# Shaping a helical minibinder for PrtN

The target is the pyocin activator protein PrtN, from Caudoviricetes: MTTPGEQWLCRALDRFKEIVMKGLCSKVDITYFSNLLKYEFGRREVSIDEKEWLTKIETSKMLGVSTSTLDRMILRKEFPKGRKIVHQKNLVWKREIVEQYKERLLLKGKT

The starting design is an 88-residue, three-helix minibinder: SAAELEAEQRRQARQLLKVALKGLKEAYRYLRRHKSREEAAAILRFVLSFVEQIRREARENPRVSPFMIEAVERFIAAIRRYIRRLSQ

Predicted structure:
Amino acid sequence: MTTPGEQWLCRALDRFKEIVMKGLCSKVDITYFSNLLKYEFGRREVSIDEKEWLTKIETSKMLGVSTSTLDRMILRKEFPKGRKIVHQKNLVWKREIVEQYKERLLLKGKT
Amino acid sequence: SAAELEAEQRRQARQLLKVALKGLKEAYRYLRRHKSREEAAAILRFVLSFVEQIRREARENPRVSPFMIEAVERFIAAIRRYIRRLSQ
């Protein structure tokens, strides 16, 4: 089974080949190719295991807690507040930070 | 005229190359964020092999201008540079 990300490369390469072989392409052809690339990069699916920035729901799933529990942890200063980044409506957390806290929770059960 | 046709062929080749290089840069950024260095290199080698085949076919096609062949050559060079960067 091929991943969606690899299939978009094949679609882009096939379109590039078509334009090269046309001989004399139009401005419309090149604009269409540019829009195809923007569409593929802008709409590609990203799994939770691959994302650098996580939503509240994704963060709670990674920690193994409910979103209500995550809210309480943030209120009690037991977990960092989310951050605003450009073009994001909701607060997000860096995956690396969430993973570090997950490890702390696992170790806490031992000590 | 012949001069106008040549100018148009040159402009189109430059435009296509510019778009392709931008797409390659975005693909590289995606691969760096979501794949290991080894996986990213393997995917870019696939892209390189595909574009090298396009070059072979384009050289056999009399409709493809020498400006377009040059653009494909420069695109191949850019792909190789990104692959080399992943090795560092």

The site is a largely helical, hydrophobic surface formed by target Trp8, Leu13, Phe16, Val20, Phe33 and Phe41, with charged residues nearby. Binder helices 1 and 2 make most of the contacts, and helix 3 reaches target Phe16 and Val20.

Every structure and binding outcome here is computed rather than measured. Each mutant is built from and compared with the parent, meaning the best design so far.

1. Would skipping Tyr30→Leu mean missing a better predicted binder? Yes, predicted binding improves. The helix 1 tyrosine rests against target Arg44, while leucine keeps that contact and adds target Phe41. A compact hydrophobic side chain may fit better beside that ring. This mutant becomes the parent.

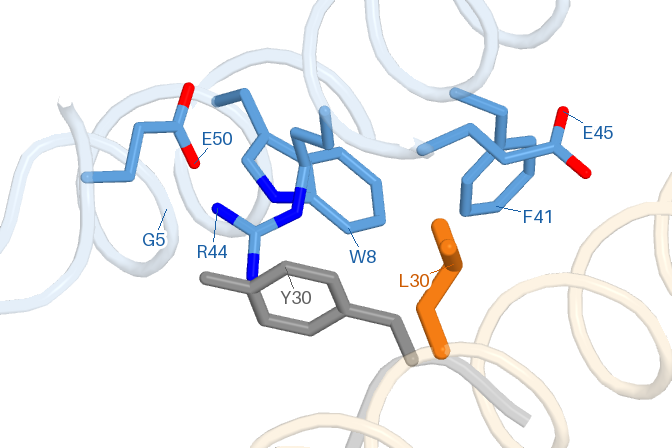
Tyr30→Leu near target Trp8, Phe41 and Arg44, with the old side chain gray, the new one orange and target residues blue. Each close-up shows one of several predicted models, with close polar atoms joined by dashes; the text counts only contacts that most of the models share.

2. Is Arg63→Tyr/Phe75→Leu predicted to bind more tightly or loosely than the parent? Far more loosely. In the parent, loop residue Arg63 skims target Met21, Lys22 and Gly23, and Phe75 on helix 3 meets target Phe16. The mutant cannot be placed reliably, so its contacts cannot tell us which mutation is responsible.

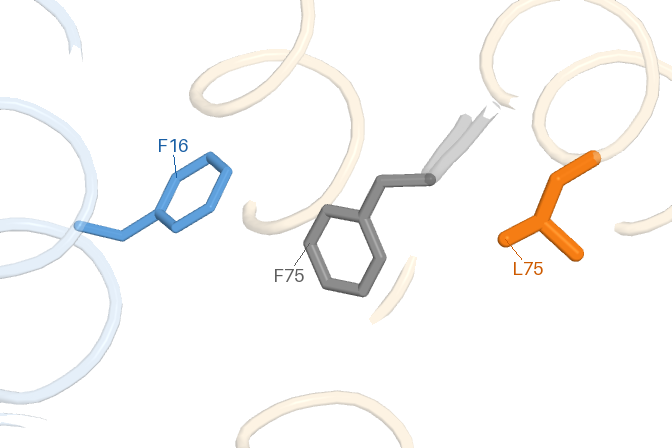
Phe75→Leu beside target Phe16, with the mutant laid onto the parent's pose.

3. True or false: Val51→Tyr changes predicted binding very little? False, it deteriorates sharply. The helix 2 valine only grazes target Leu13 and Phe16, and with tyrosine no convincing binding arrangement emerges. A light contact may not mean there is room for a ring.

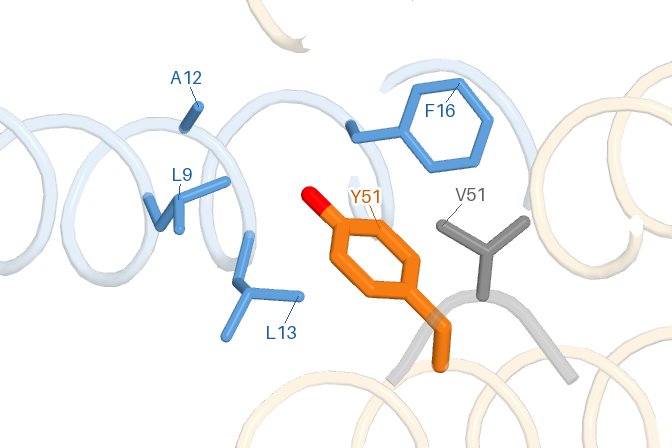
Val51→Tyr near target Leu9, Leu13 and Phe16.

4. If I drop Lys35→Tyr, do I lose a predicted improvement? Yes, it is expected to bind better. The lysine, in the loop after helix 1, has no stable target partner. Tyrosine lies against target Glu6 and hydrogen-bonds to it, plausibly securing this end of the interface, although binder Val72 loses touch with target Phe16. Tyr35 joins Leu30 in the parent.

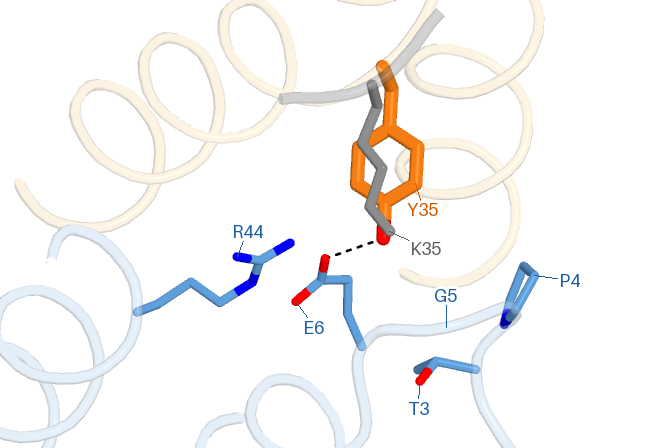
Lys35→Tyr near target Pro4, Gly5 and Glu6.

5. Does Val47→Ile tighten or loosen predicted binding? It loosens it. On helix 2, isoleucine keeps valine's contact with target Leu13 and adds Leu9. However, binder Tyr35 stops resting against target Glu6, and binder Arg33 loses a salt bridge to target Glu45. The extra bulk may nudge other contacts out of place.

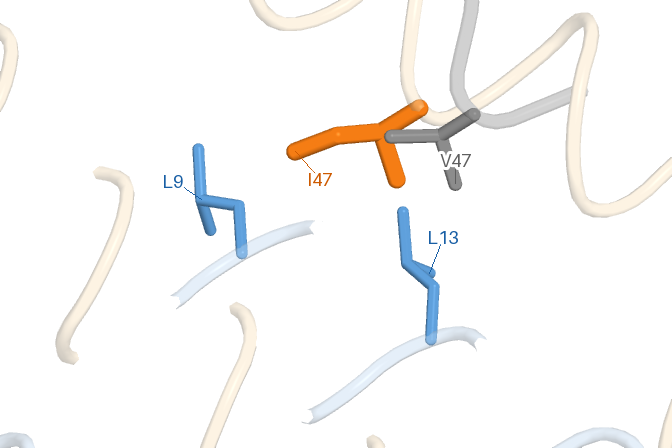
Val47→Ile beside target Leu9 and Leu13.

6. Is it true that Leu16→Ile leaves predicted binding much as it is? It is. This helix 1 position keeps target Ile19 but trades Phe16 and Phe33 for Ile30, while binder Arg29 gains a salt bridge to target Glu45. The gains and losses may cancel, and Leu16 stays.

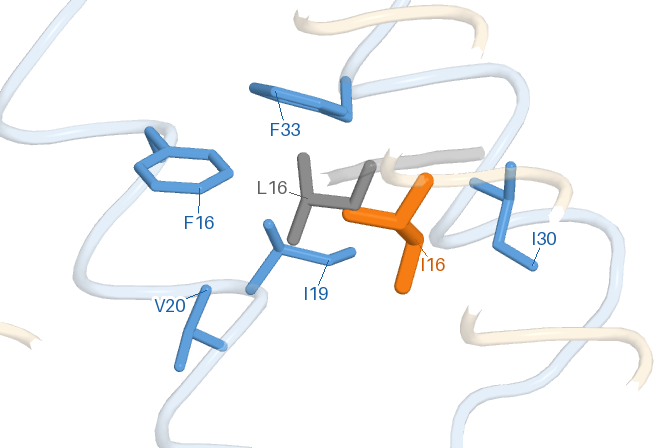
Leu16→Ile among target Phe16, Ile19, Ile30 and Phe33.

7. Would leaving out Arg11→Lys cost me a better predicted binder? No, modelled binding is about the same. Neither side chain at this helix 1 position holds a lasting target contact, and both are positive. The salt bridge from binder Arg29 to target Glu45 appears again, without evident benefit.

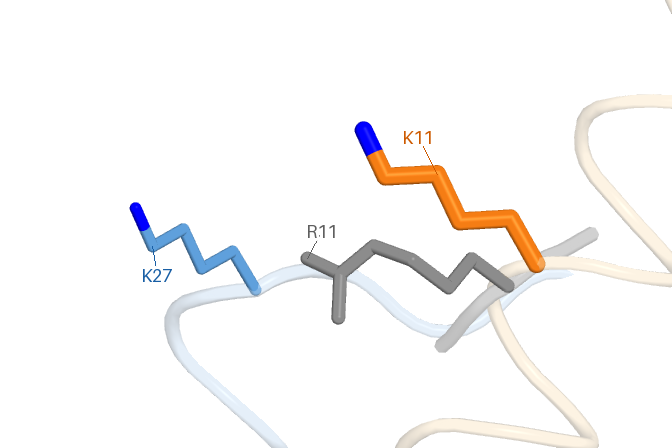
Arg11→Lys with target Lys27.

8. Relative to the parent, is Ile43→Val a tighter or looser binder in the prediction? Much looser. The helix 2 isoleucine brushes target Pro4, Glu6 and Leu9, and valine still brushes the last two. Yet the binder shifts, separating its Tyr35 from target Glu6 and its Ala20 from target Phe16, and bringing its Lys22 near the like-charged target Lys38. Ile43 may help position the helices.

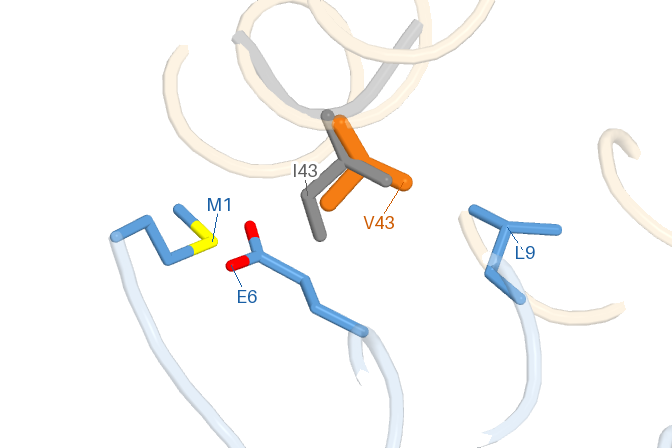
Ile43→Val near target Met1, Glu6 and Leu9, with the parent laid onto the new pose.

9. True or false: Leu16→Tyr/Ile43→Ala has little predicted effect? False, modelled binding is far worse. The parent's Leu16 nestles among target Phe16, Ile19 and Phe33, with Ile43 at the interface's fringe, but the mutant finds no dependable placement. Shortening residue 43 is already suspect, though crowding by tyrosine could also contribute.

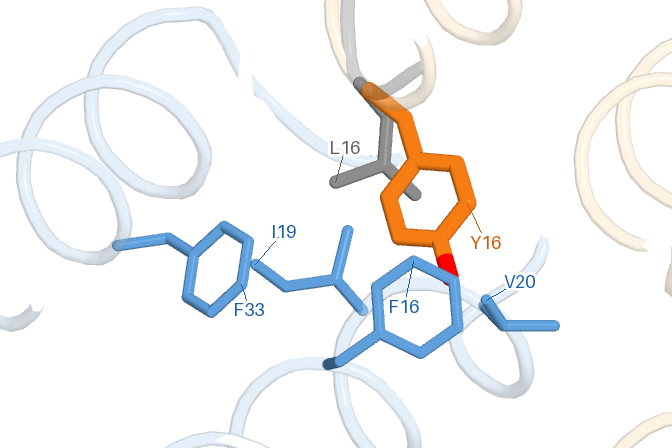
Leu16→Tyr among target Phe16, Ile19 and Phe33, with the mutant laid onto the parent's pose.

10. Would I miss a predicted gain by discarding Val47→Ile/Val51→Ile? No, computed binding declines. Residue 47 moves from target Leu13 to Leu9, and residue 51 makes fuller contact with target Phe16, but binder Tyr35 loses its hold on target Glu6. Enlarging this second helix 2 valine does not rescue Val47→Ile.

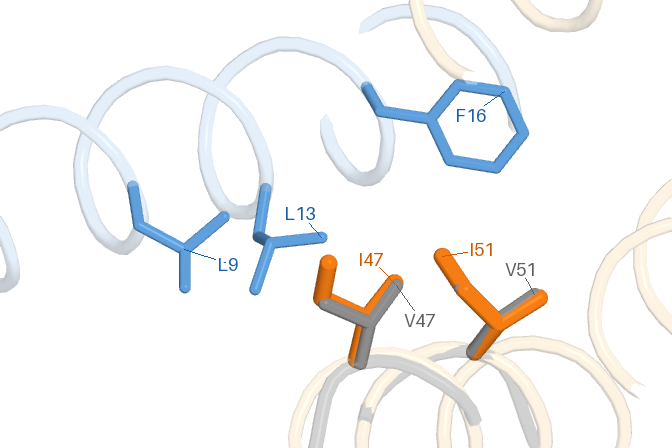
Val47→Ile/Val51→Ile near target Leu9, Leu13 and Phe16, with the parent laid onto the new pose.

11. Is Arg11→Met/Phe46→Val expected to bind more tightly or loosely? Neither, predicted affinity roughly matches the parent's. Residue 11 still has no regular partner. On helix 2, Phe46 touches target Met1 through Pro4 and Cys10, whereas valine keeps only Met1. Those lost contacts, mostly with a possibly flexible tail, may be worth little.

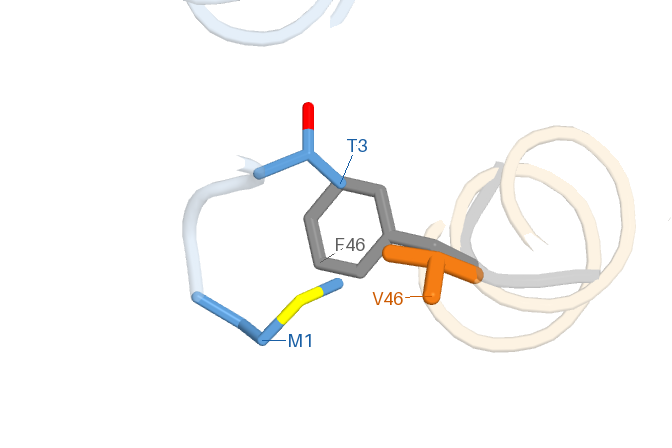
Phe46→Val near target Met1 and Thr3, with the parent laid onto the new pose.

12. Is it fair to say Asn61→Phe/Phe75→Ile hardly alters predicted binding? Yes. In the binder's loop, phenylalanine makes fuller contact with target Met21 than asparagine does, and Ile75 still reaches target Phe16. Binder Ala58 and Ala20 lose those same partners, respectively, so the packing seems merely redistributed.

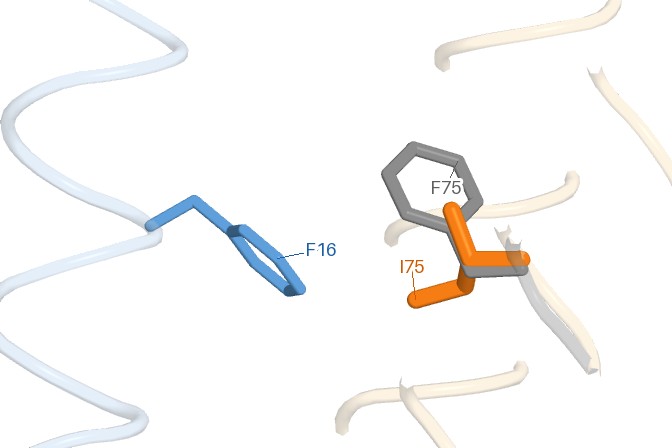
Phe75→Ile beside target Phe16, with the parent laid onto the new pose.

13. Does passing over Phe75→Ala forfeit a better predicted binder? No, it comes out about level. Alanine gives up the ring's contact with target Phe16, which therefore looks dispensable. That points toward Arg63→Tyr as the trouble in mutant 2, although that mutation is never tested alone.

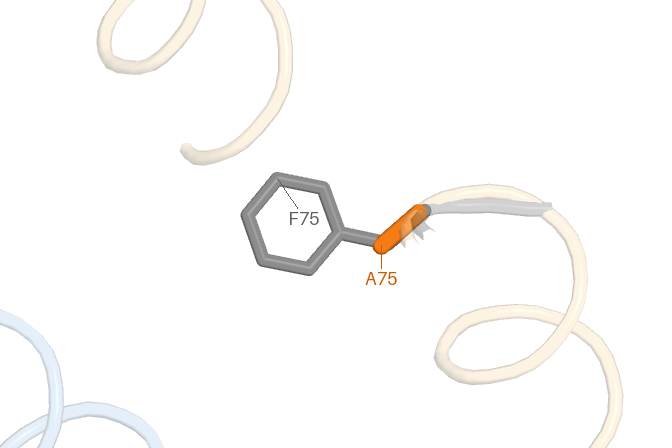
Phe75→Ala with the parent laid onto the new pose and no target residue close enough to draw.

14. Tighter or looser: what is predicted for Ala27→Tyr? Looser. The helix 1 alanine sits against target Trp8 and Phe41, and tyrosine adds Leu9. Meanwhile, binder Tyr35 loses its packing with target Glu6, and binder Phe46 leaves target Met1 and Thr2. The large ring may act as a wedge.

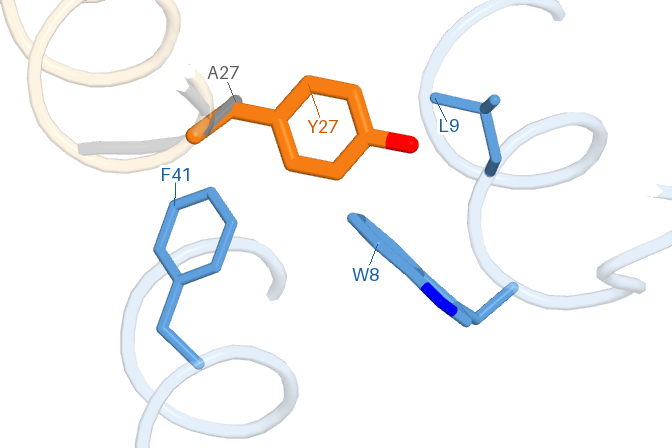
Ala27→Tyr among target Trp8, Leu9 and Phe41, with the parent laid onto the new pose.

15. True or false: His34→Trp makes little difference to predicted binding? True. At the end of helix 1, both rings lean on target Arg44, and tryptophan also reaches target Trp53. The contacts do not explain why this brings no gain, and His34 stays.

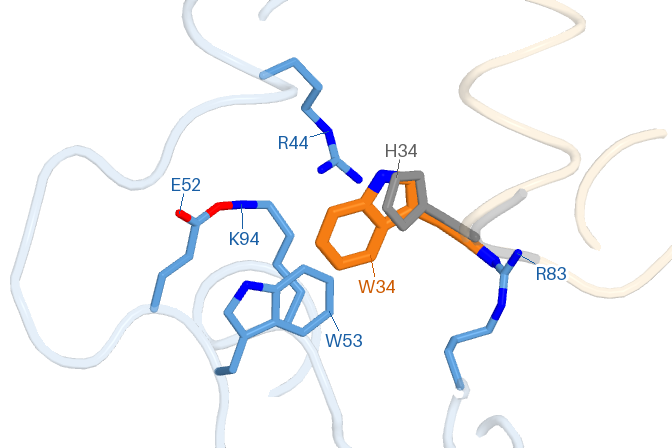
His34→Trp near target Arg44 and Trp53, with the parent laid onto the new pose.

16. If I set aside Gln12→Leu/Phe50→Tyr, do I miss a predicted improvement? Yes, modelled binding is better. On helix 1, Leu12 gives up glutamine's hydrogen bond to the target Cys25 backbone but spreads across Cys25, Ser26, Lys27 and Ile30, while binder Gln9 now bonds to that backbone. On helix 2, Tyr50 keeps target Leu13 against its ring and adds a hydrogen bond to target Asp14. Either mutation or both could be responsible, and both are carried forward.

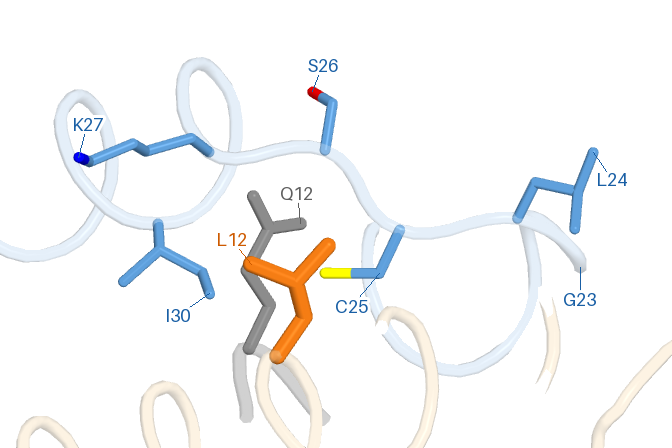
Gln12→Leu near target Cys25, Ser26, Lys27 and Ile30.

17. Does Ala20→Glu/Glu26→Asp give a tighter or looser predicted complex? A far looser one. Both positions lie on helix 1. Where alanine meets target Phe16, glutamate presses a charge against Phe16 and Phe33. Residue 26 exchanges contact with target Phe41 for a salt bridge to target Lys38. Burying a charge is the likelier cost, but the two effects are not separated.

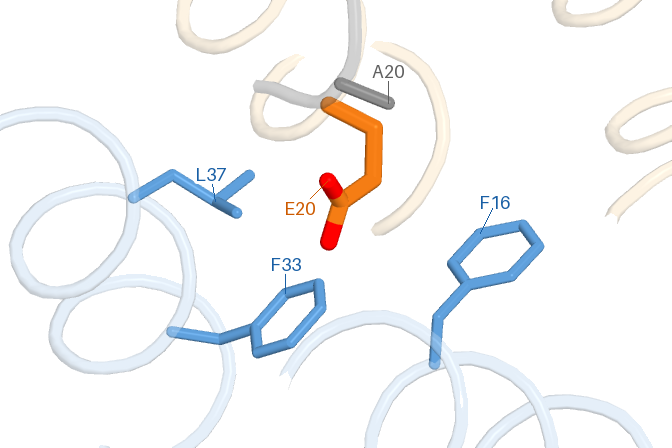
Ala20→Glu among target Phe16, Phe33 and Leu37.

The best design is mutant 16, carrying Gln12→Leu/Tyr30→Leu/Lys35→Tyr/Phe50→Tyr. Its interface is confidently modelled, and it is predicted to bind far better than the start.

Its sequence is: SAAELEAEQRRLARQLLKVALKGLKEAYRLLRRHYSREEAAAILRFVLSYVEQIRREARENPRVSPFMIEAVERFIAAIRRYIRRLSQ

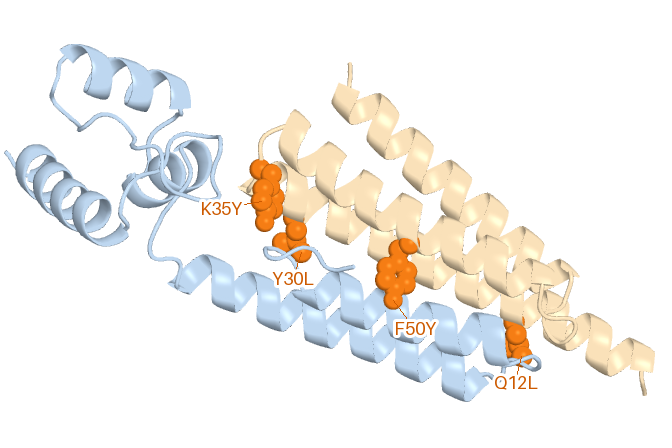
The final complex, with the target pale blue, the binder pale orange and side chains that differ from the start as orange spheres.

So what does PrtN want? The predictions favor a closely fitted hydrophobic center. Binder Leu16, Val19 and Ala20 cover the patch around target Phe16 and Phe33, while binder Ala27 and Leu30 meet target Trp8 and Phe41. Binder Val47, Ile54, Val64, Met68 and Val72 follow the ridge from target Leu13 to Met21. Leucine is preferred over tyrosine at position 30, though several of the other positions go untested.

At the edges, the predictions favor tyrosines that hydrogen-bond to acidic residues: binder Tyr35 with target Glu6, and binder Tyr50 with target Asp14. Tyr35 helps by itself, and several poorer mutants disturb its contact. Tyr50 is supported only together with Leu12, which lies along the target's Cys25 loop. Binder positions 11, 34, 46 and 75 each tolerate some change.

The predictions argue against enlarging binder Ala27, Val47 or Val51, shortening Ile43 and, less certainly, placing a charge at position 20. Above all, they favor new contacts that leave the rest of the interface seated.